User: The target is coenzyme PQQ synthesis protein D (PqqD) from Micrococcus: MTALRRTHPVAQVLVDDPVCTVVAHVPAGRAVVLQGASEVIWHRLPAAEEPALGASQLAAELAQETGVDVVVLEQQVLDMAADLAEQGLVELL

The starting nanobody, numbered sequentially along its chain, is: QVQLVETGGGLVQAGGSLRLSCAASGSTSGIFLVGWFRQAPGKEREFVATILWRGGRTYYADSVKGRFTISRDNGKNMVYLQMHSLKPEDTAIYYCAAFVAVPGREGVLEIYWGQGTQVTVSS

The two are predicted to dock like this:
């Protein structure tokens, strides 16, 4: 069972044209532009000082809200979490 | 590659004003946004303000909104941070940063940092 939360220190900038969230581990040399589903998932993750959220639980909540197949959502959550963890933005617990 | 040089830092009394400048040079065509960040002693570097390279839309941290204005000179690759109503808690090293698109890497930006300029606000 994989649990997720954001790392410290993370800075973000919300942009509304185009709609995206730019996230960086400051003072890192790279930032990630999150759009669409990845942006939605990111904003659901707990902060570093909060209890981690189970990936299956997040997928179930999103499935209930959107009507998208929970199996599809869980795979998207896990794929994004792995990518963001490699970039130092998310903890996998 | 993008090089950034900050100028305009200094000592100012509380309530005063200061204008920081950031000169961008090198390959600027891929810049997505430019921002100002700051770091006080013993604290993490924090977001202050950003401006989108295309369109010029601006975004501010809550702590500076209404007091600071970020702007750019489109013809000169200059970004400015105009600071008004300065407070002792604004004391920090201020960094200019360019967030630049990486060719062939969608969704990833490289961050180029300047060397920083010290702002000190006396009470």
């Amino acid at each position: 069972m994989t649990a997720l939360r954001r790392t410290h220190p993370v800075a973000q900038v919300l942009v509304d044209d185009p709609v995206c969230t730019v996230v960086a581990h400051v003072p890192a040399g790279r930032a990630v532009v999150l759009q669409g589903a990845s942006e939605v998932i990111w904003h659901r993750l707990p902060a570093a000082e909060e209890p981690a959220l189970g990936a299956s639980q997040l997928a179930a909540e999103l499935a209930q809200e959107t009507g998208v197949d929970v199996v599809v959502l869980e795979q998207q959550v896990l794929d994004m979490a792995a990518d963001l963890a490699e970039q130092g933005l998310v903890e996998l617990l | 590659q993008v090089q950034l040089v900050e100028t305009g830092g200094g000592l100012v009394q509380a309530g005063g004003s200061l204008r920081l400048s950031c000169a961008a040079s090198g390959s600027t065509s891929g810049i997505f946004l430019v921002g100002w960040f700051r770091q006080a002693p013993g604290k993490e570097r924090e977001f202050v303000a950003t401006i989108l390279w295309r369109g010029g839309r601006t975004y501010y941290a809550d702590s500076v909104k209404g007091r600071f204005t970020i702007s750019r000179d489109n013809g000169k690759n200059m970004v400015y941070l105009q600071m008004h109503s300065l407070k002792p808690e604004d004391t920090a090293i201020y960094y200019c940063a360019a967030f630049v698109a990486v060719p062939g890497r969608e969704g990833v930006l490289e961050i180029y940092w300047g060397q920083g300029t010290q702002v000190t606000v006396s009470s």

How does it sit?

Model: All structures and binding effects here are computed, not measured. The nanobody's CDR3 runs along a target strand, with Gly107, Leu109 and Ile111 making backbone hydrogen bonds to target Val33, Ala31 and Gly29, respectively. In CDR2, Leu52 and Tyr59 cover the target strand from Val13 to Val15, while Arg57 and Tyr59 engage target Asp16. Framework residues Arg45 and Trp113 rest against target Val26 and Pro27.

User: What does the trial of Gly55Asn in CDR2 do?

Model: The prediction is essentially unchanged. Gly55 has no lasting contact, and the asparagine only grazes target Asp17. Elsewhere, binder Glu44 picks up a hydrogen bond to target His8, but this brings no clear benefit. The starting design remains the incumbent, the best so far.

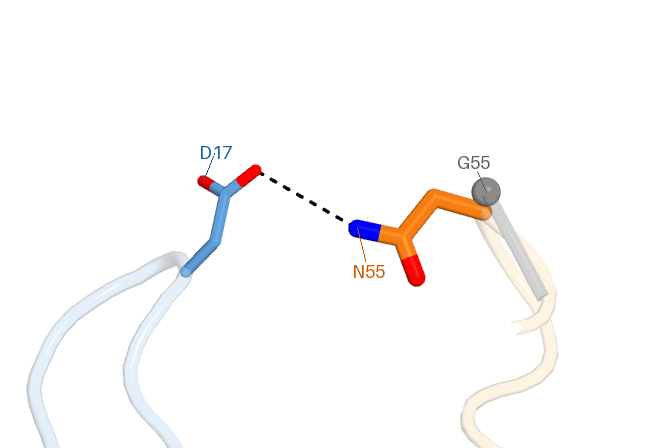
Gly55Asn near target Asp17, with the old residue in gray, the new side chain in orange and target residues in blue. Throughout, dashed lines are the polar contacts of just the one model drawn; only those that persist from model to model count as bonds in the text.

User: And Gly55Asn together with Val108Leu in CDR3?

Model: That pair gives a predicted gain. Val108 only brushes target Arg30 and Ala31, whereas the longer leucine lies against Arg30, whose hydrocarbon stem can suit a nonpolar neighbor. Asn55 now hydrogen-bonds to the backbone of target Asp17, and binder Glu110 forms a salt bridge with Arg30. Since Asn55 alone changes little, the leucine probably matters, on its own or in partnership. Both substitutions enter the incumbent.

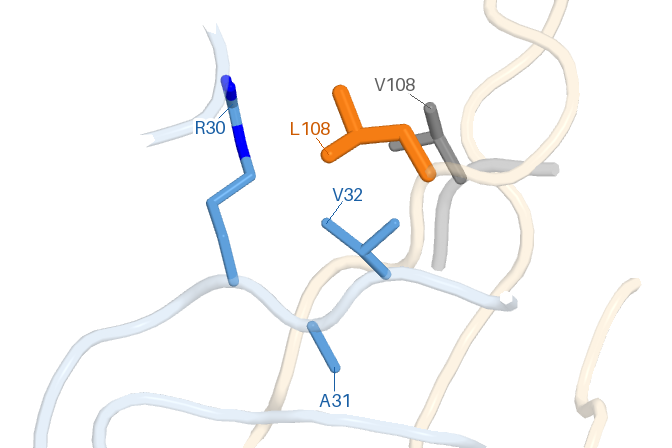
Val108Leu beside target Arg30, Ala31 and Val32.

User: What about Tyr59Phe in CDR2 with Leu108Met?

Model: The result is a predicted loss. Phenylalanine stays against the target around Val15, but without the tyrosine hydroxyl the hydrogen bond to target Asp16 disappears. Binder Asn55 also lets go of Asp17. Methionine keeps the contact with target Arg30, so the missing hydroxyl is the likelier cause, though the substitutions are not tested apart.

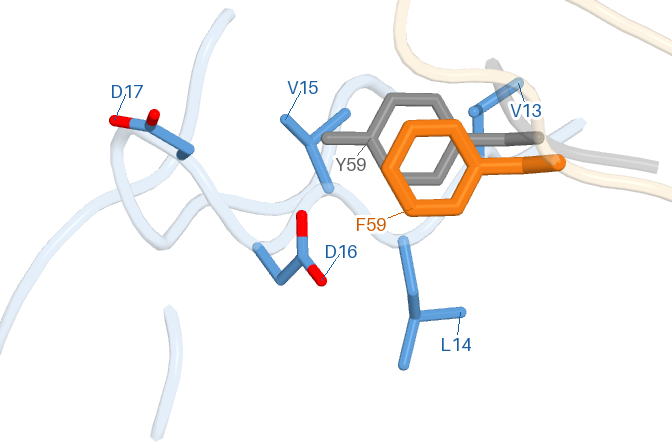
Tyr59Phe with the target stretch from Val13 to Asp17.

User: How does Phe32Met in CDR1 fare with Leu108Met, Leu109Asp and Glu110Tyr?

Model: It brings a large predicted loss. The variant has no reliable placement on the target, so only the old contacts can guide us. Leu109 lies against target Ala31 and Val33, a nonpolar patch where aspartate would be costly to bury, and tyrosine cannot replace the salt bridge from Glu110 to target Arg30. Either could contribute.

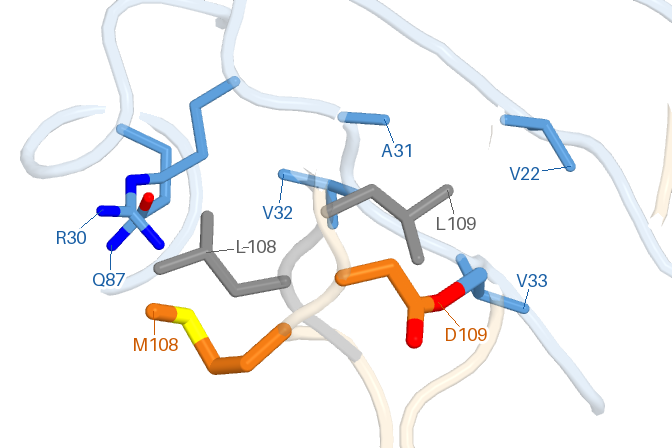
Leu109Asp and Leu108Met with target Val22, Arg30, Ala31 and Val33.

User: What happens with Leu108Pro and Ile111Glu, both in CDR3?

Model: A large loss is predicted, and the binding position becomes uncertain. In the incumbent, Ile111 covers target Gly29, Arg30 and Ala31, and glutamate would put a charge into that close fit. Proline also restricts the backbone right beside binder Leu109, which pairs with the target strand. Both explanations are inferences.

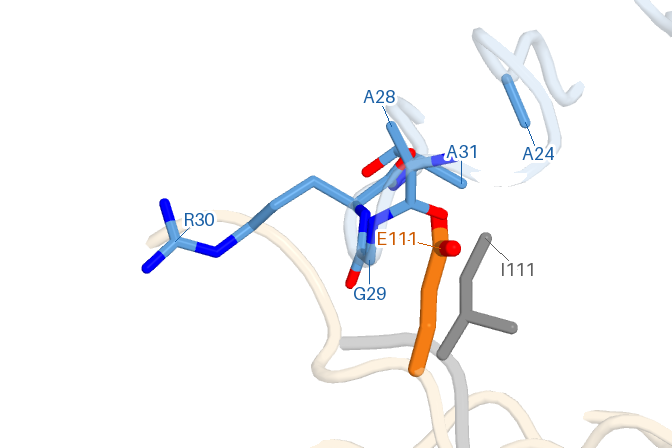
Ile111Glu overlaid on the incumbent's pose, near target Ala24, Gly29, Arg30 and Ala31.

User: And Leu108Met with Ile111Tyr?

Model: This too is a large predicted loss, with no dependable arrangement of the complex. Tyrosine may be too bulky for the space Ile111 fills over target Gly29 and Ala31. Met108 is compatible with a defined pose in the Tyr59Phe trial, which points toward position 111 without settling the matter.

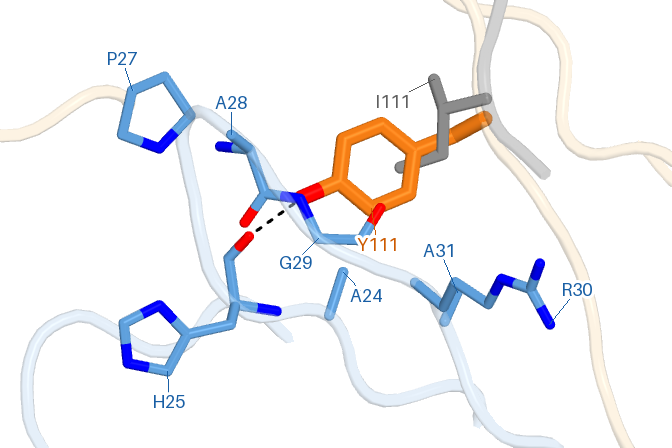
Ile111Tyr with target Ala24, His25 and Pro27 through Ala31.

User: What does Glu110Met do by itself?

Model: It produces a predicted loss. The CDR3 glutamate forms a salt bridge with target Arg30, while the uncharged methionine only skims Gly29 and Arg30. As this is a lone substitution, it is good evidence that the negative charge is useful here.

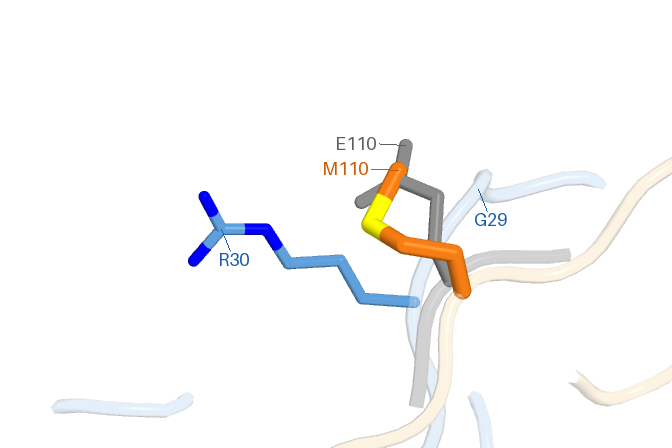
Glu110Met beside target Gly29 and Arg30.

User: How about Gly30Ser and Leu33Ala in CDR1, with Asn55Ser and Thr58Pro in CDR2?

Model: Together they cause a large predicted loss. No trustworthy pose emerges. The shorter serine might not reach the backbone of target Asp17 as Asn55 does. However, binder Gly30 and Thr58 have no stable contacts, and Leu33 only grazes target Val22, so the contacts leave a loss this size unexplained.

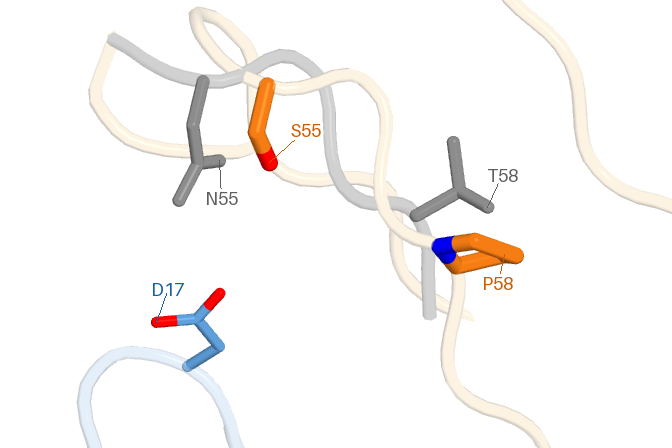
Asn55Ser and Thr58Pro with target Asp17.

User: What comes of Leu109Pro and Glu110Ile?

Model: The predicted loss is large, and the nanobody cannot be placed with confidence. Leu109 pairs its backbone with target Ala31, and proline, lacking an amide hydrogen, is a poor partner for such pairing. Isoleucine also removes the charge facing target Arg30. The pair plausibly undermines both the strand pairing and the salt bridge.

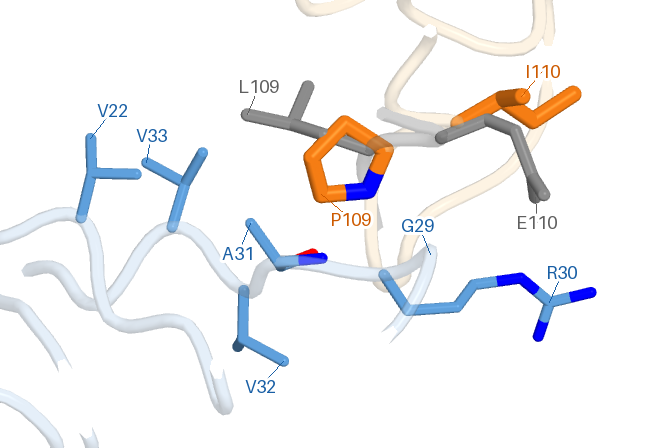
Leu109Pro and Glu110Ile overlaid on the incumbent's pose, with target Val22 and Gly29 through Val33.

User: And Leu33Ala, Leu52Ser, Ala101Pro and Leu108Thr?

Model: That set shows a large predicted loss, again without a settled pose. Leu52 covers target Val15 and Leu108 leans on target Arg30, so smaller, polar replacements would probably thin the packing in both CDR2 and CDR3. Ala101 has no regular contact, though proline there could reshape CDR3. No single substitution can be blamed.

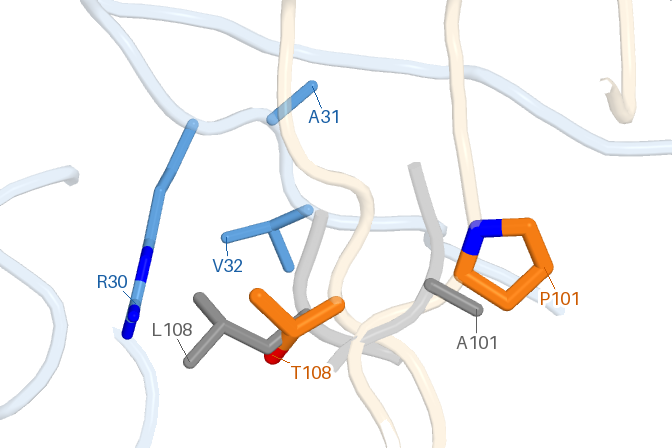
Leu108Thr and Ala101Pro with target Arg30, Ala31 and Val32.

User: What about Val34Met in CDR1, with Asn55Ser, Ala101Leu and Leu108Val?

Model: The outcome is a large predicted loss, and the complex is poorly defined. The variant gives up Asn55 and Leu108, which contact target Asp17 and Arg30. Yet the starting design has a pose without either, so the larger side chains at binder positions 34 and 101 may also disturb the nanobody's own shape.

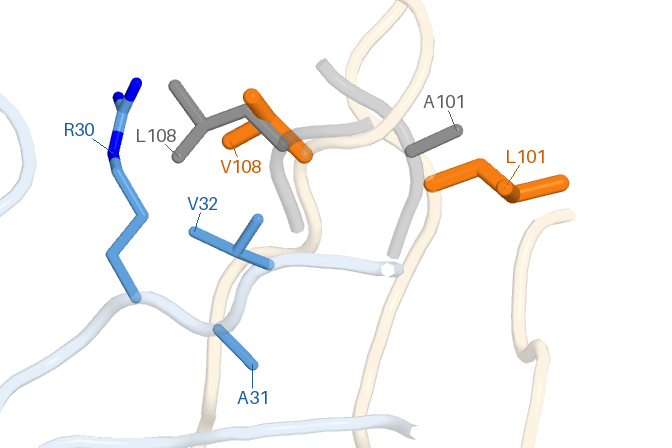
Leu108Val and Ala101Leu with target Arg30, Ala31 and Val32.

User: How do Asn55Val, Arg57Lys, Leu109Tyr and Ile111Leu fare?

Model: They amount to a large predicted loss, with no credible placement. Valine lacks the amide with which Asn55 can bond to target Asp17, and lysine keeps the charge of Arg57 but alters its geometry toward target Asp16. The CDR3 substitutions change the shapes that meet target Ala31. Their separate effects are unknown.

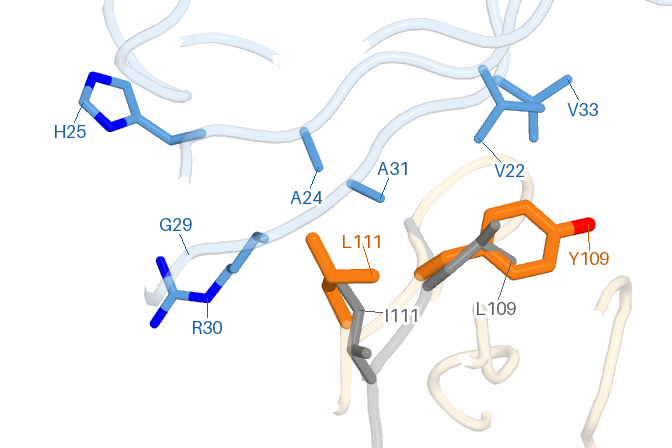
Ile111Leu and Leu109Tyr with target Val22, Ala24, Gly29, Ala31 and Val33.

User: What does Leu52Ile do in CDR2?

Model: It yields a predicted gain. Both side chains rest on target Val15, but with isoleucine, binder Arg57 adds a salt bridge to target Asp17. Branching closer to the backbone may settle CDR2 more favorably against this acidic loop. Ile52 joins Asn55 and Leu108 in the incumbent.

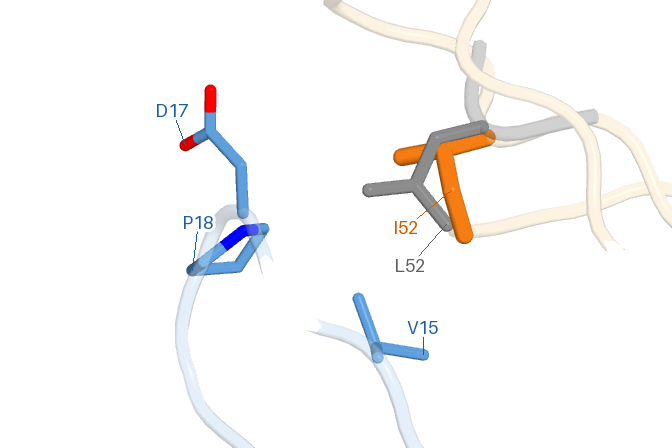
Leu52Ile with target Val15, Asp17 and Pro18.

User: And Tyr59Leu with Leu108Trp?

Model: Here the prediction is a large loss. Tyr59 covers target Val13 and Val15 and hydrogen-bonds to both the side chain and backbone of Asp16, whereas leucine merely grazes Val13 and Leu14. Binder Arg57 loses target Asp17 as well. Tryptophan keeps target Arg30 and reaches Gln87 in a target helix, but any benefit seems outweighed by the disruption around CDR2.

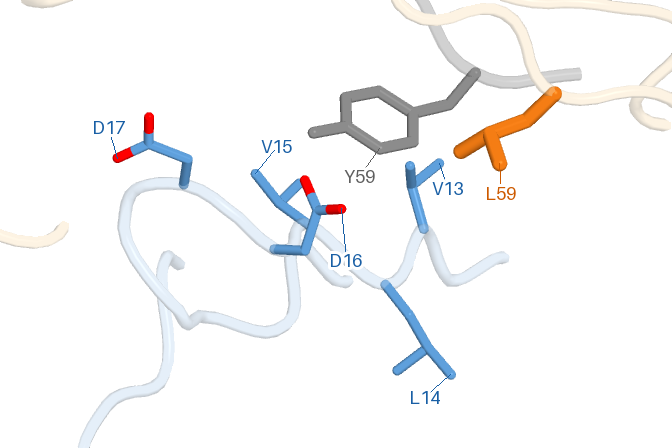
Tyr59Leu with the target stretch from Val13 to Asp17.

User: What about Phe32Leu, Tyr59Glu, Gly107Gln and Leu108Tyr?

Model: A large predicted loss follows. Glu59 loses the tyrosine's packing and hydrogen bonds and brings negative charge toward the target's acidic loop, while binder Asn55 and Arg57 both release target Asp17. Leu32 drops the faint contacts of Phe32. Gln107 preserves the backbone bond to target Val33, and Tyr108 touches target Arg30, Val32 and Gln87. The visible damage is mostly in CDR2, though the others may contribute.

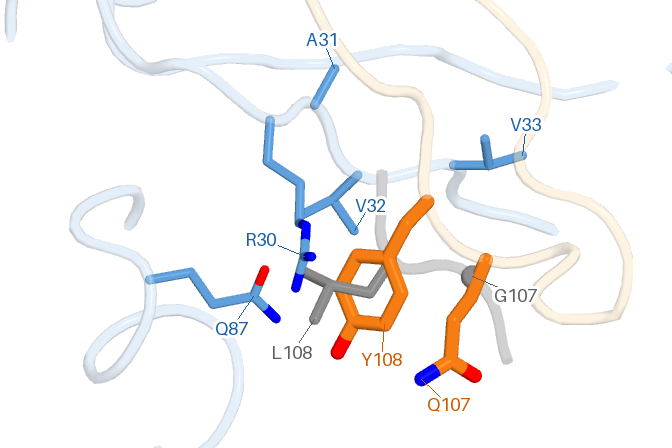
Leu108Tyr and Gly107Gln with target Arg30 through Val33 and Gln87.

User: What happens with Gly107Leu and Leu108Tyr?

Model: The pair gives a large predicted loss. Leu107 retains the backbone bond to target Val33 and adds packing there, and Tyr108 adds a hydrogen bond to target Arg30. Binder Arg105 even moves away from the like charge of Arg30. These contacts look favorable and do not explain the result.

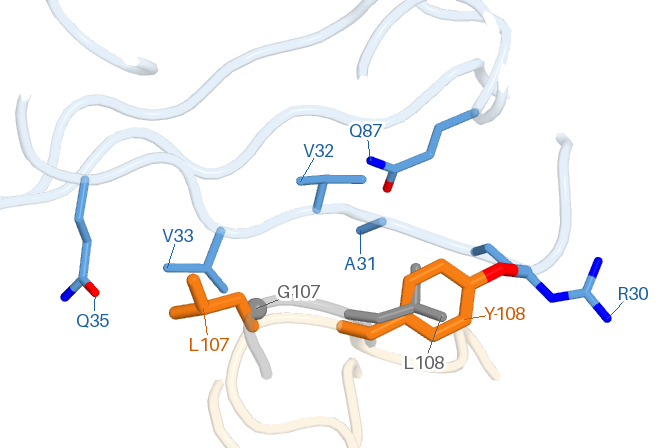
Leu108Tyr and Gly107Leu with target Arg30, Val32, Val33, Gln35 and Gln87.

User: And Leu109Ile alone?

Model: It causes a large predicted loss, leaving no reliable pose. Leu109 fits against target Ala31 and Val33 while its backbone bonds to Ala31. Isoleucine has the same size and is also hydrophobic, so the site probably depends on leucine's particular shape. The same swap that helps at binder position 52 is costly here.

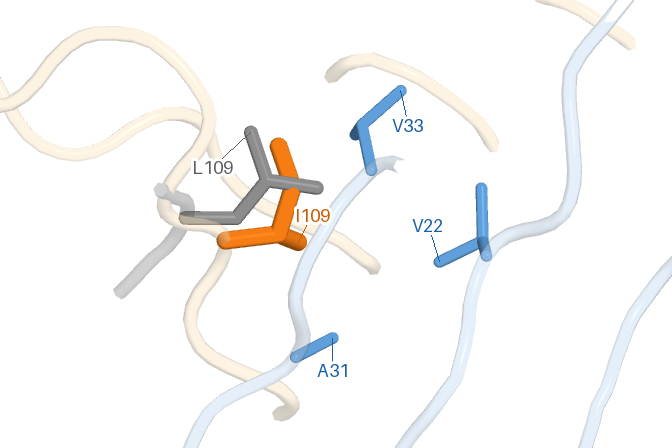
Leu109Ile with target Val22, Ala31 and Val33.

User: How do Leu33Gly, Thr58Pro, Glu106Pro and Gly107Arg fare?

Model: They deliver a predicted gain, and all are carried into the incumbent. In CDR3, Arg107 keeps the backbone bond to target Val33, lies against that residue and hydrogen-bonds to target Gln35. Gly33, Pro58 and Pro106 make no lasting contacts, though the prolines may stiffen their loops. Binder Phe32 now rests on target Val22 as Phe99 leaves it, and Trp113 loses its backbone bond to target Ala28. Arginine is the most visible contributor, but nothing isolates it.

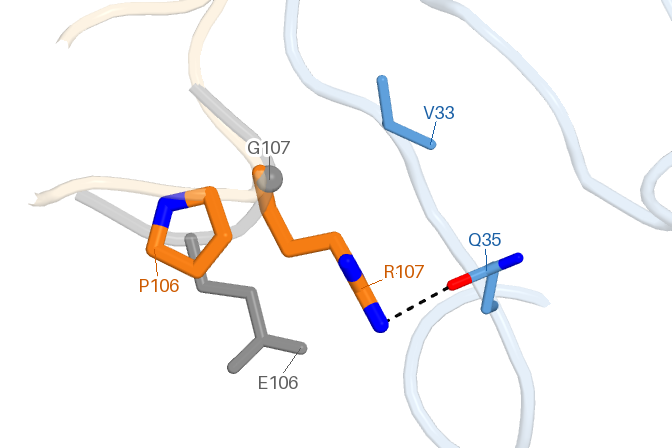
Gly107Arg and Glu106Pro with target Val33 and Gln35.

User: Which design is best overall?

Model: The best carries Leu33Gly, Leu52Ile, Gly55Asn, Thr58Pro, Glu106Pro, Gly107Arg and Val108Leu. It shows a large predicted gain over the start, with moderate confidence in the modelled interface.

Its sequence is: QVQLVETGGGLVQAGGSLRLSCAASGSTSGIFGVGWFRQAPGKEREFVATIIWRNGRPYYADSVKGRFTISRDNGKNMVYLQMHSLKPEDTAIYYCAAFVAVPGRPRLLEIYWGQGTQVTVSS

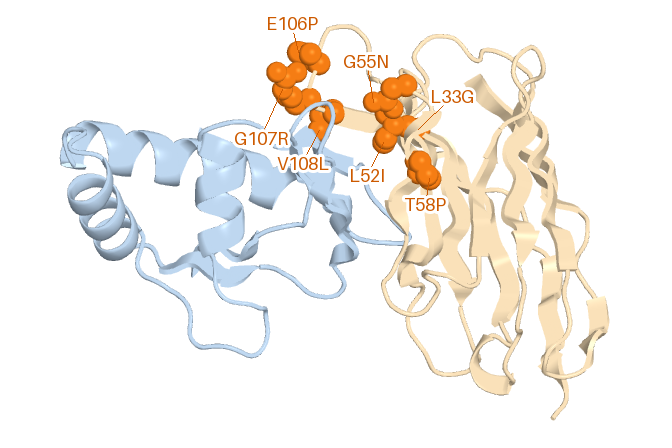
The final complex, with the target in pale blue, the nanobody in pale orange and side chains that differ from the start as orange spheres.

User: What does this target want from a binder?

Model: The predictions favor a CDR3 whose backbone pairs with target Ala31 and Val33. Along it, they favor leucine specifically at binder position 109, isoleucine at 111 over Ala31, and Leu108 and an acidic Glu110 against target Arg30. Position 107 accommodates a long polar arginine that reaches target Gln35.

In CDR2, they favor hydrophobic Ile52 on target Val15, and Tyr59, whose ring covers Val13 and Val15 while its hydroxyl bonds to Asp16. The target's acidic Asp16 and Asp17 suit hydrogen-bond donors and positive charges, supplied by binder Asn55, Arg54 and Arg57. Framework Phe37, Arg45 and Trp113 cover the target loop around Val26, though no trial varies them.

The predictions argue against neutralizing Glu110 or reshaping Leu109, even conservatively. Replacing Tyr59 or Ile111, or putting an aromatic ring at 108, also accompanies a predicted loss every time, although always alongside other substitutions.